# Shaping an antibody interface with a Protofrankia mRNA interferase

The target is an mRNA interferase from Protofrankia: MTPGEVLLVDLDPVAGNEQGGLRPVVVISNTGYDQLVAGRLLVVCPITSRDRALAHHVPVTRAPTHRLNRPSWVMCEQPRTISSRRVSRRLGTLAPTDIDQVAVVVRRLLHHE

The starting antibody Fv, with VH and VL each numbered sequentially, is: VH: EVQLVESGGGLVQPKGSLKLSCAASGFTFSTFAMNWVRQAPGKGLEWVARIRDKANNYVTYYADSVKDRFTISRDDSQSMLYLQMNNLKTEDTAMYYCVRGSLAYWGQGTSVTVSS VL: DIQMTQSPASLSASVGETVTITCRASGNVDENLAWFQQKQGKSPQLLVYNAGFLLDGVPSRFSGSGSGTQYSLKINSLQPEDFGSYYCQHQEGDIFTFGGGTKLEIK

A model of the two together, with the target as the first chain:
């Protein structure tokens, strides 16, 4: 899995008050991390179909490289680590400019540590 | 490939018992909640029962229509899901589907007929 | 408990027509709503998840939409393989609820 891959993941069941169920996500972990964990873990951001007009929600450009079939936003404030066993389907890859923008916004939110 | 194969369906008399099985493969069974969903002939889909994974202590949930008569269970070492059906009624006649997690993966179903 | 009211219960249409199936929830399901297709004699198959995202391999003539308590599945330019039954579904934690279904028949 490489940064910018769009995945359908099954987060059922969840612990406590976490959101569950089928969710589209984008991979934000790099290939170095993927090799370190032998492909077992991914860091992802969820994708929503609701425009909440938030600066940290990056709009997804429609592209032939992915199959998100409605207006979509990457919720960059909600990075999560998931098991790769949670991946149900691969939906393609974000446009390169969107991958870069997601990375920029995520890094801005994690300015310390 | 995720595969779910049900078995154990058949003809049974009212007030009888039957145990359904579902053999799972192609995924780490112990990390997913599992469900049974049924469909009476010519009718819609009805969720029946769910069992959580090992990390969530195998907690179970049932539709009101089957509570206290049906028992869902699992054997993670054999990747098997079960449904023990007791005190069967004619309205339990249905195709029974084994379904993983958030219902993205369904088995082919096994048919149960409760009739005199 | 959230109840799902699906309409119409049955629908006749011709190949090439556009149809819309609706699903009303008794409370806000916050787009946690799926659509399933079931062809006669087969298991249900997931088409749409999270209200509007199509599962891979589902033709683009299908579209899901809605928010809050009102959701719809639209099928543009019906094809012969689209006839069958359709169900909406919501998951609230560990409880699953299906709509009553819509049988889509060829006219």
């Amino acid at each position: 899995m490489t940064p910018g891959e769009v995945l359908l993941v099954d987060l059922d069941p969840v612990a406590g008050n976490e959101q569950g169920g089928l969710r589209p996500v984008v991979v934000i972990s790099n290939t170095g991390y993927d090799q370190l964990v032998a492909g077992r873990l991914l860091v992802v951001c969820p994708i929503t179909s609701r425009d909440r007009a938030l600066a940290h929600h990056v709009p997804v450009t429609r592209a032939p490289t992915h199959r998100l079939n409605r207006p979509s936003w990457v919720m960059c404030e909600q990075p999560r680590t998931i098991s790769s066993r949670r991946v149900s389907r691969r939906l393609g890859t974000l446009a390169p400019t969107d991958i870069d923008q997601v990375a920029v916004v995520v890094r801005r939110l994690l300015h310390h540590e | 490939e995720v595969q779910l194969v049900e078995s154990g369906g058949g003809l049974v008399q009212p007030k009888g018992s039957l145990k359904l099985s579902c053999a799972a493969s192609g995924f780490t069974f112990s990390t997913f909640a599992m469900n049974w969903v049924r469909q009476a002939p010519g009718k819609g889909l009805e969720w029946v029962a769910r069992i959580r994974d090992k990390a969530n202590n195998y907690v179970t949930y049932y539709a009101d229509s089957v509570k206290d008569r049906f028992t869902i269970s699992r054997d993670d070492s054999q990747s098997m899901l079960y449904l023990q059906m007791n005190n069967l009624k004619t309205e339990d006649t249905a195709m029974y589907y084994c379904v993983r997690g958030s219902l993205a993966y369904w088995g082919q179903g096994t048919s149960v007929t409760v009739s005199s | 408990d959230i109840q799902m009211t699906q309409s119409p219960a049955s629908l006749s249409a011709s190949v090439g027509e556009t149809v819309t199936i609706t699903c009303r929830a008794s409370g806000n399901v916050d787009e946690n709503l799926a659509w399933f297709q079931q062809k006669q004699g087969k298991s249900p198959q997931l088409l749409v998840y999270n209200a509007g995202f199509l599962l891979d391999g589902v033709p683009s003539r299908f579209s899901g939409s809605g928010s809050g308590t009102q959701y719809s599945l639209k099928i543009n330019s019906l094809q012969p393989e689209d006839f069958g039954s359709y169900y909406c579904q919501h998951q609230e934690g560990d409880i699953f609820t299906f709509g009553g279904g819509t049988k889509l028949e060829i006219k």

All structures and binding effects described here are predicted by computation, and none has been measured.

## The VH loops and their VL neighbours

The first design makes the substitution VH R52S in CDR-H2, and its predicted engagement of the target is comparable to that of the start. The arginine hydrogen bonds to the backbone of target V14, whereas the shorter serine has no lasting contact. That bond appears dispensable here, but removing it gains nothing, so the starting Fv remains the working design.

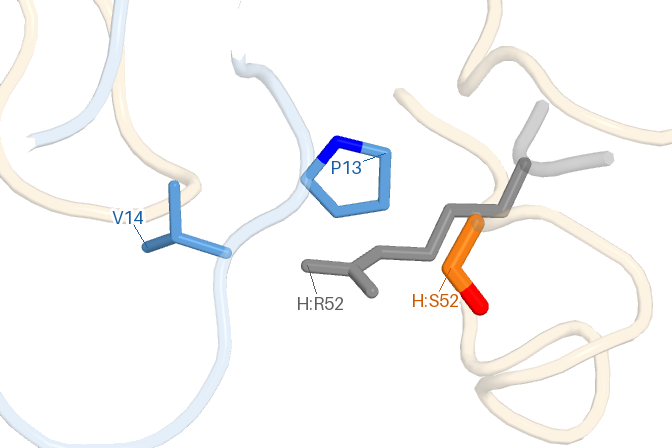
VH R52S beside target P13 and V14, with the old side chain in gray, the new one in orange and target residues in blue. Dashes in these pictures mark polar contacts in a single prediction; the discussion ignores those that don't recur across predictions.

Pairing VH S102Y in CDR-H3 with VL F53V in CDR-L2 greatly weakens predicted affinity. In the working design, VH S102 hydrogen bonds to target D10 through both backbone and side chain and rests against G21. VL F53 lies across target P24, T48, S49, L68 and R70. The variant has no reliable placement on the target. Crowding by tyrosine and lost packing with valine are both plausible causes.

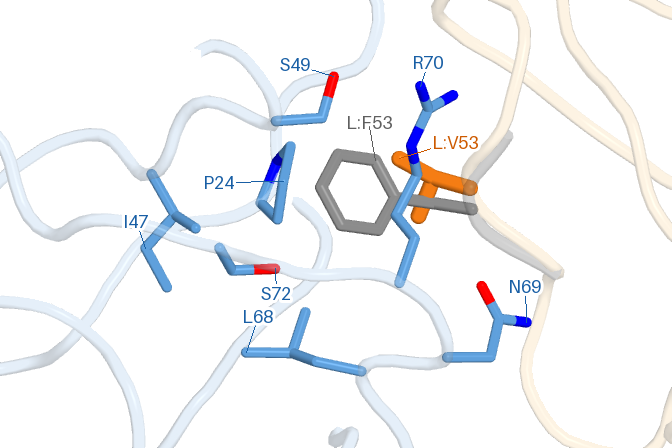
VL F53V, overlaid on the earlier design's pose, near target P24, S49, L68 and R70.

With VH G101S in CDR-H3 and VL F53V, the modelled interface is likely far worse than that of the working design. The glycine only grazes target D10 and D12, but it may allow a loop shape that serine disfavors. Valine again removes the broad aromatic face. The binding orientation is too uncertain to show which change matters.

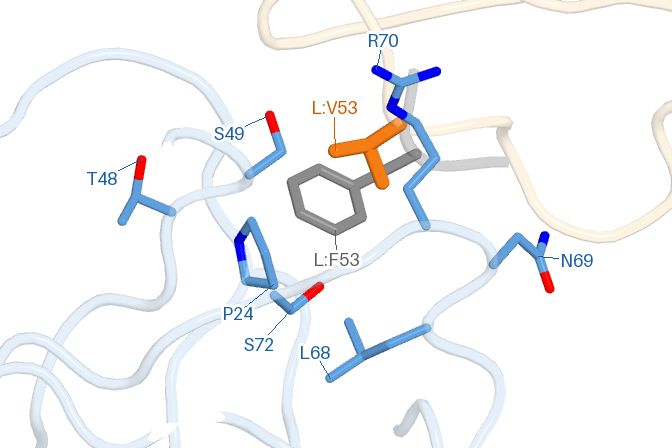
VL F53V among target P24, T48, S49, L68 and R70.

The VH T31S variant, in CDR-H1, is predicted to bind about as well as the working design. Both threonine and serine hydrogen bond to target R86 through their backbone, which probably explains why the methyl group matters little. A bond from VH Y105 to target S88 also disappears without evident cost. The substitution is not kept.

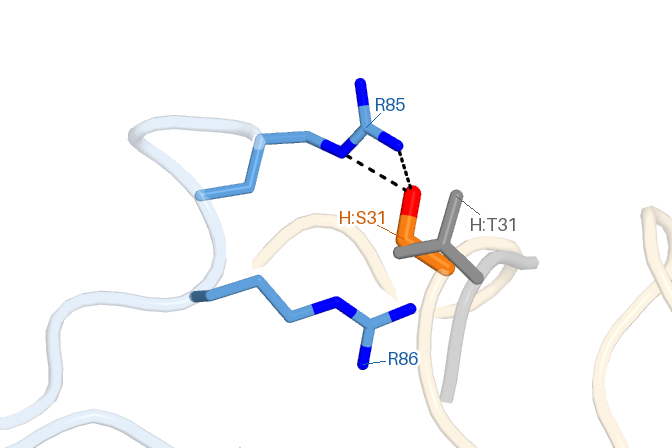
VH T31S next to target R85 and R86.

The expected effect of VH S102W with the framework substitution VL Y49F is much weaker binding. Tryptophan puts a bulky double ring where serine bonds to target D10. Phenylalanine retains the ring that VL Y49 lays against target L8, L22 and P24, but lacks its hydroxyl. Tryptophan is the more drastic change, although without a dependable structure neither can be singled out.

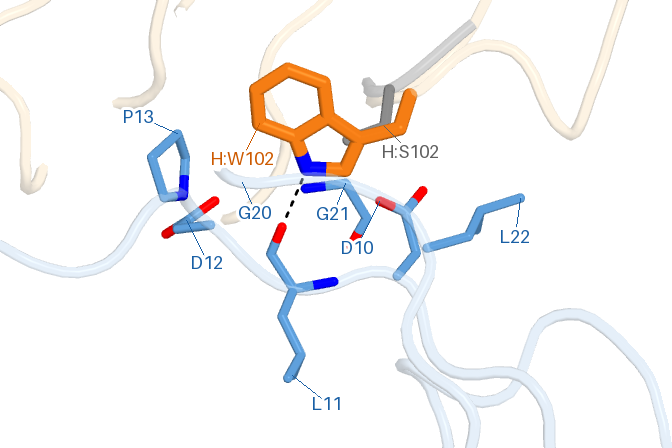
VH S102W with target D10, D12, G21 and L22.

With VH S102T and VL E31G in place, the binder is predicted to fall far short of the working design. Threonine keeps a hydroxyl but adds a branch beside target D10 and G21. Glycine removes a CDR-L1 side chain that hydrogen bonds to target S49 and leans on target R50. The complex cannot be modelled with confidence, so either change could be responsible.

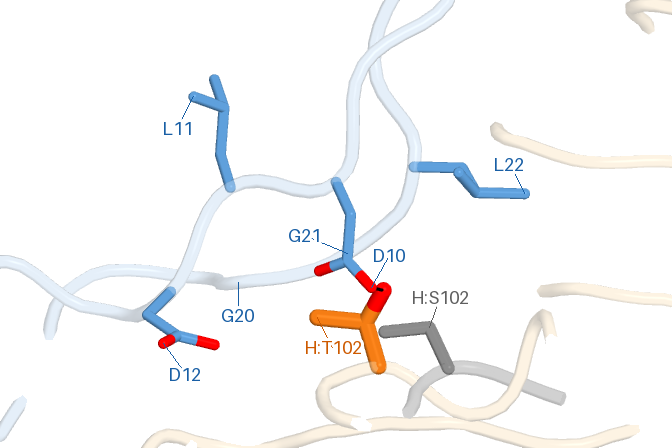
VH S102T near target D10, G20, G21 and L22.

## CDR-L2, CDR-H1 and the base of CDR-H3

VL L55P, in CDR-L2, reduces predicted engagement relative to the working design. Leucine rests against target R89, while the proline variant settles into no clear binding arrangement. Proline has less reach and restricts the backbone, so it may both give up that contact and distort the loop.

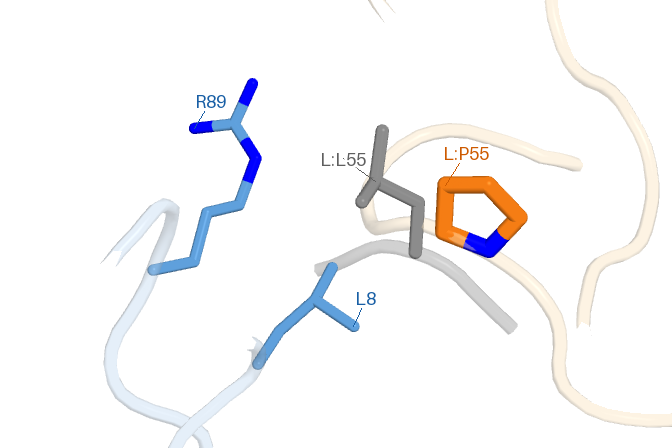
VL L55P facing target L8 and R89.

Combining VH T31D with VL F53V sharply lowers predicted affinity. An aspartate near target R86 might seem attractive, but the existing bond there uses the binder's backbone, and no trustworthy model shows a new salt bridge. VL F53V has now fared badly with three different partners, which points to the missing ring without isolating it.

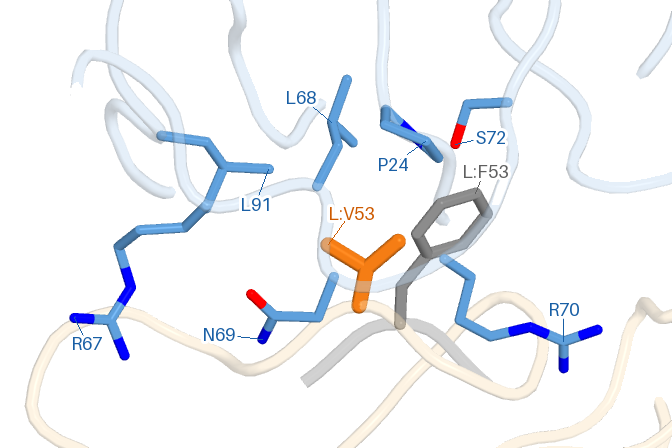
VL F53V with target P24, L68, N69, R70 and S72.

For VH A104E in CDR-H3 together with VL F53Y, the computed interface is likely better than that of the working design. Like alanine, the glutamate touches target L22, and it adds a hydrogen bond to S88 and a salt bridge with R89. The tyrosine preserves ring contact with target P24, S49, L68 and R70 while adding hydrogen bonds to S72 and the backbones of T48 and S49.

Elsewhere, VH R52 gains a salt bridge with target D12 but approaches the like charge of target R86. The bonds from VH Y105 to target S88 and from VL Q91 to target D12 are lost. Each substitution adds polar partners while largely preserving packing, so either or both may supply the gain. Both enter the working design.

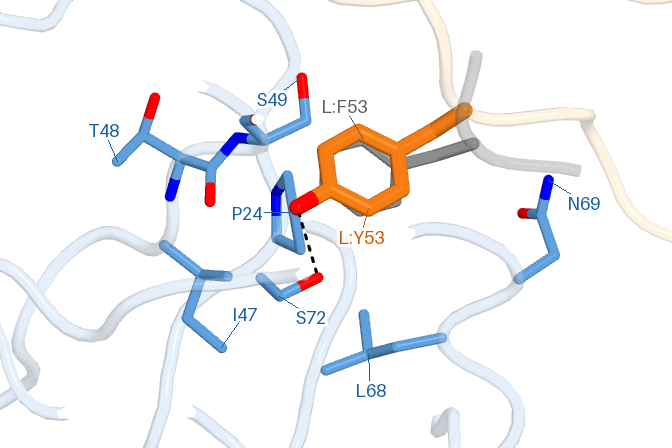
VL F53Y beside target P24, T48, S49, L68 and S72.

The variant carrying VH F32Q in CDR-H1 and VL G52E in CDR-L2 is predicted to bind worse. VH F32, which now lies against target R86, gives way to a glutamine that bonds to the backbone of target R85. VL G52 only brushes target N69 and R70, whereas glutamate rests on R70. The new contacts may not repay the loss of an aromatic ring or of glycine's backbone freedom, and the pair is dropped.

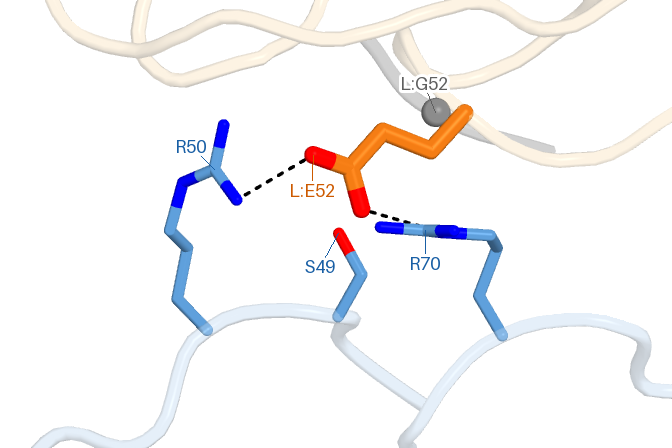
VL G52E near target S49, R50 and R70.

The expected effect of VL L55Y is stronger binding. Leucine simply lies against target R89, but tyrosine hydrogen bonds to that arginine and reaches the nonpolar side chain of target L8. A ring tipped with a hydroxyl seems well suited to a spot where nonpolar and charged residues meet. Made alone, this substitution can take the credit, and it joins the working design.

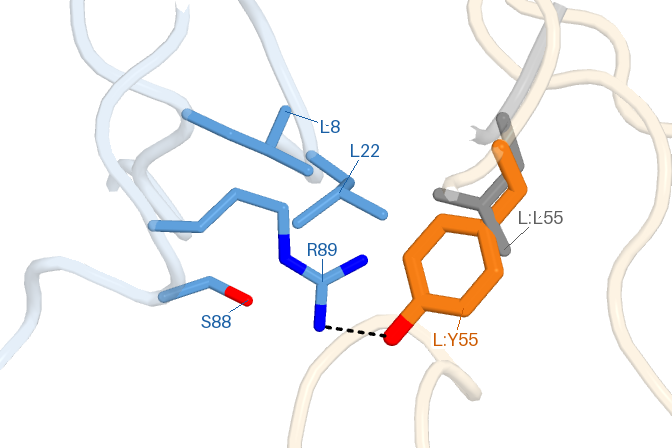
VL L55Y with target L8, L22, S88 and R89.

## CDR-H2 and CDR-L2

With VH R50K and VH D53N in CDR-H2, the binder is predicted to outperform the working design. VH R50 forms a salt bridge with target D12 in the starting Fv but has no stable contact by this stage, and lysine restores the bridge. VH D53 pairs with target R86 yet sits close to the negative charge of target D12. Neutral asparagine gives up both the attraction and the repulsion and settles against target P13.

VH R52 and VH N56 also trade their bonds to target D12 for contact with P13, and VH F32 meets target D10. A better charge arrangement around D12 and closer packing around P13 probably both help, though the two substitutions cannot be separated. Both are carried forward.

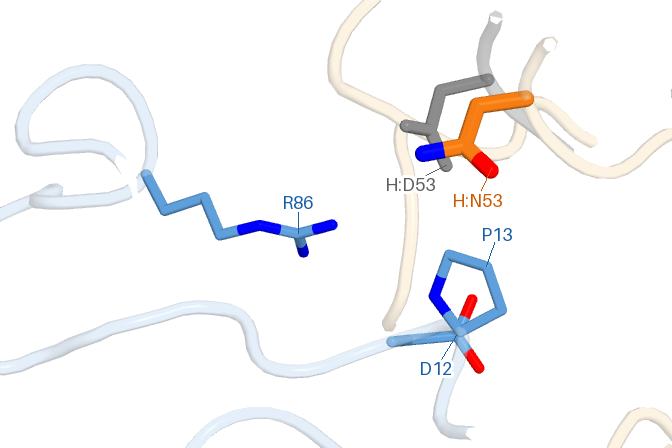
VH D53N beside target D12, P13 and R86.

VL Y55Q greatly reduces predicted engagement relative to the working design. Glutamine still hydrogen bonds to target R89 but no longer covers L8. Farther away, the salt bridge from VH K50 to target D12 disappears, as does the packing of VH F32 on target D10 and VH R52 on target P13. VL N32 gains a bond to the backbone of target G20. The comparison suggests that bonding to R89 is not enough, and that the ring helps seat the whole Fv.

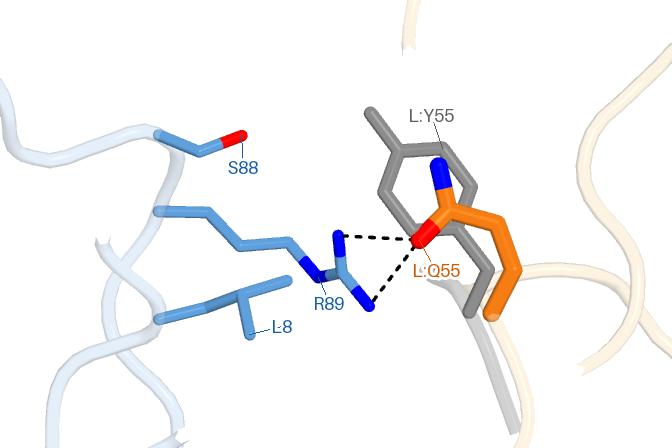
VL Y55Q facing target L8, S88 and R89.

VH K50R with VH A55P, both in CDR-H2, markedly weakens predicted affinity. Arginine only skims target D12 and P13, losing the lysine's salt bridge despite having the same charge. Neither alanine nor proline at VH 55 makes a lasting contact, so any effect of proline probably comes through loop shape. VH N53 and VH N56 lose their contact with target P13, and VH E104 loses its bond to target S88.

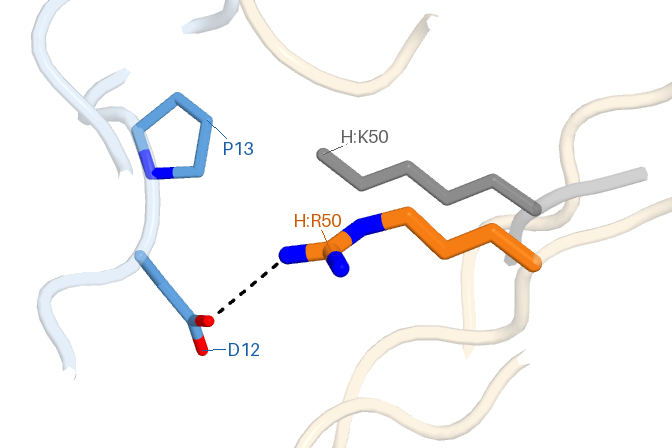
VH K50R next to target D12 and P13.

For VH R52G with VL Y53V, the modelled interface is likely far poorer than that of the working design. Glycine gives up the bond to the target V14 backbone and most contact with P13. Valine scarcely reaches target S49 and R70, whereas tyrosine covers both, along with P24 and L68, and bonds to S72. Backbone bonds from VL G52 and VL L54 to target N69 also vanish, suggesting that the ring helps position its loop. New contacts with target D12 and V14 elsewhere apparently do not compensate.

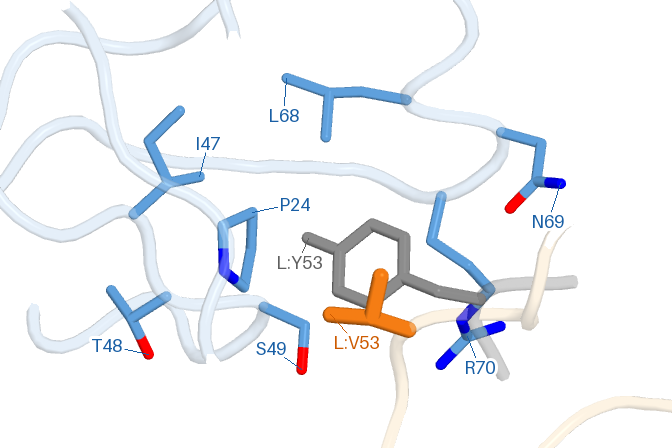
VL Y53V among target P24, S49, L68, N69 and R70.

The variant with VL G52I and VL Y53V is predicted to bind far worse. Where glycine makes a backbone bond to target N69, isoleucine makes one to R70 and touches S49. VL Y55 also gains packing against target R89. Valine, however, retains only a glancing contact with target S49. Extra bulk next door does not appear to replace the aromatic ring.

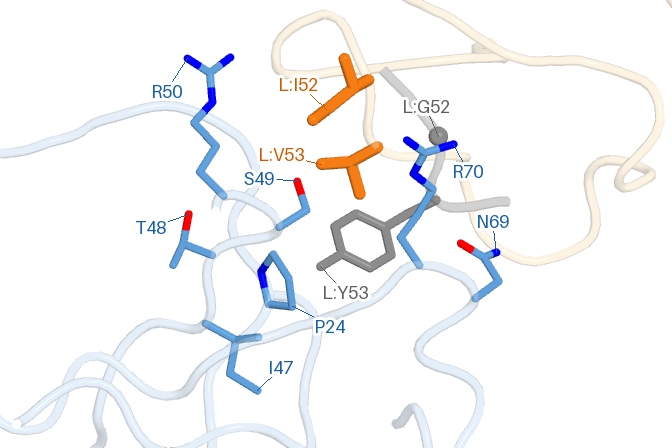
VL G52I and VL Y53V near target P24, S49, N69 and R70.

## The VL framework and the CDR3 loops

The expected effect of VL Y49G in the framework with VL Q91E in CDR-L3 is much weaker binding. Glycine strips away the ring covering target L8, L22 and P24. VL Q91 is again hydrogen bonded to target D12 in the working design, so glutamate would set one negative charge beside another. Both are plausible penalties, but the variant's position is too uncertain to confirm either.

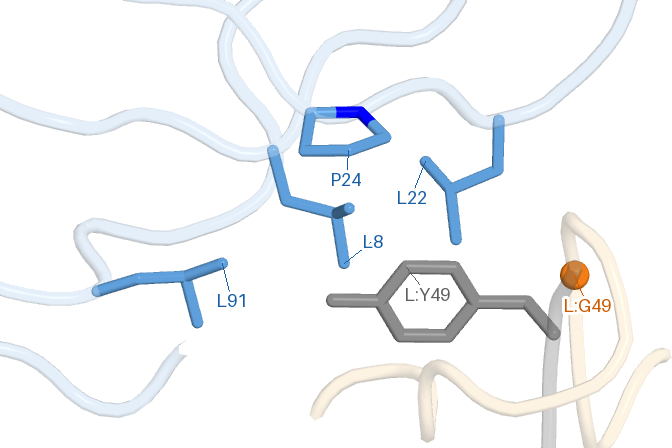
VL Y49G with target L8, L22, P24 and L91.

With VH F32Y and VH S102H in place, the binder is predicted to underperform the working design by a wide margin. Phenylalanine rests on target D10, which tyrosine hardly reaches. Histidine keeps a side-chain bond to target D10 and contacts D10, G21 and L22, but the backbone bond made by serine is gone. VH T28, N53 and E104 also lose their contacts with target R85, P13 and S88, respectively. One or both larger side chains may be nudging VH out of position.

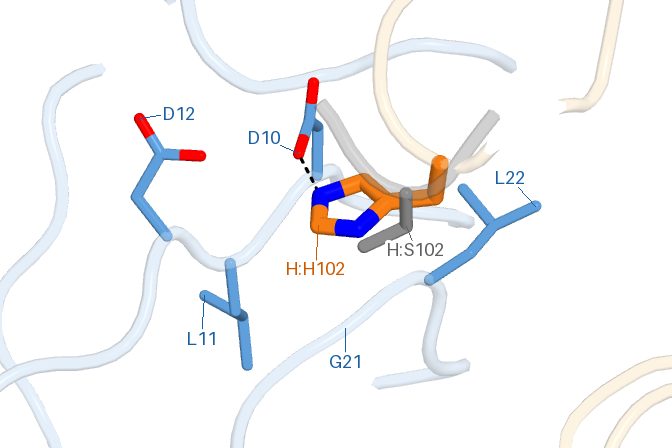
VH S102H beside target D10, D12, G21 and L22.

## The whole interface

The best design overall carries VH R50K, D53N and A104E with VL F53Y and L55Y. It is predicted to bind far better than the starting Fv, and its interface is modelled with confidence.

Its sequence is: VH: EVQLVESGGGLVQPKGSLKLSCAASGFTFSTFAMNWVRQAPGKGLEWVAKIRNKANNYVTYYADSVKDRFTISRDDSQSMLYLQMNNLKTEDTAMYYCVRGSLEYWGQGTSVTVSS VL: DIQMTQSPASLSASVGETVTITCRASGNVDENLAWFQQKQGKSPQLLVYNAGYLYDGVPSRFSGSGSGTQYSLKINSLQPEDFGSYYCQHQEGDIFTFGGGTKLEIK

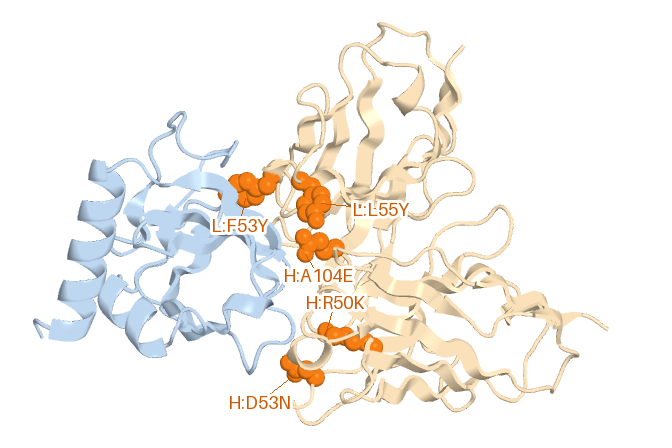
The final complex, with the target in pale blue, the binder in pale orange and side chains that differ from the start as orange spheres.

On the VL side, the predictions favor aromatic rings. VL Y49 covers target L8, L22 and P24. VL Y53 spans target P24, S49, L68 and R70 while bonding to S72, and VL Y55 combines contact with target L8 and a bond to R89. The evidence is cleanest at VL 55, where tyrosine improves on leucine and both proline and glutamine fare poorly. Around these rings, acidic side chains meet arginines: VL D30 pairs with target R50 and R52, and VL D56 with target R67 and R89, although neither position is varied.

On the VH side, the predictions favor a small serine at 102, bonded to target D10 through backbone and side chain. They also favor lysine at VH 50 opposite target D12, together with neutral asparagine at VH 53 against target P13. Glutamate at VH 104, adopted alongside VL Y53, suits the surface at target L22 and S88. VH 31 and VH 52 each tolerate serine in the starting Fv, without benefit.

The predictions argue against shrinking the VL rings, enlarging VH S102, placing negative charge near target D12 and putting proline at position 55 of either chain. Most of these warnings come from paired substitutions, so they remain inferences. In general, the favored designs preserve existing packing and add polar groups where a target partner is already within reach.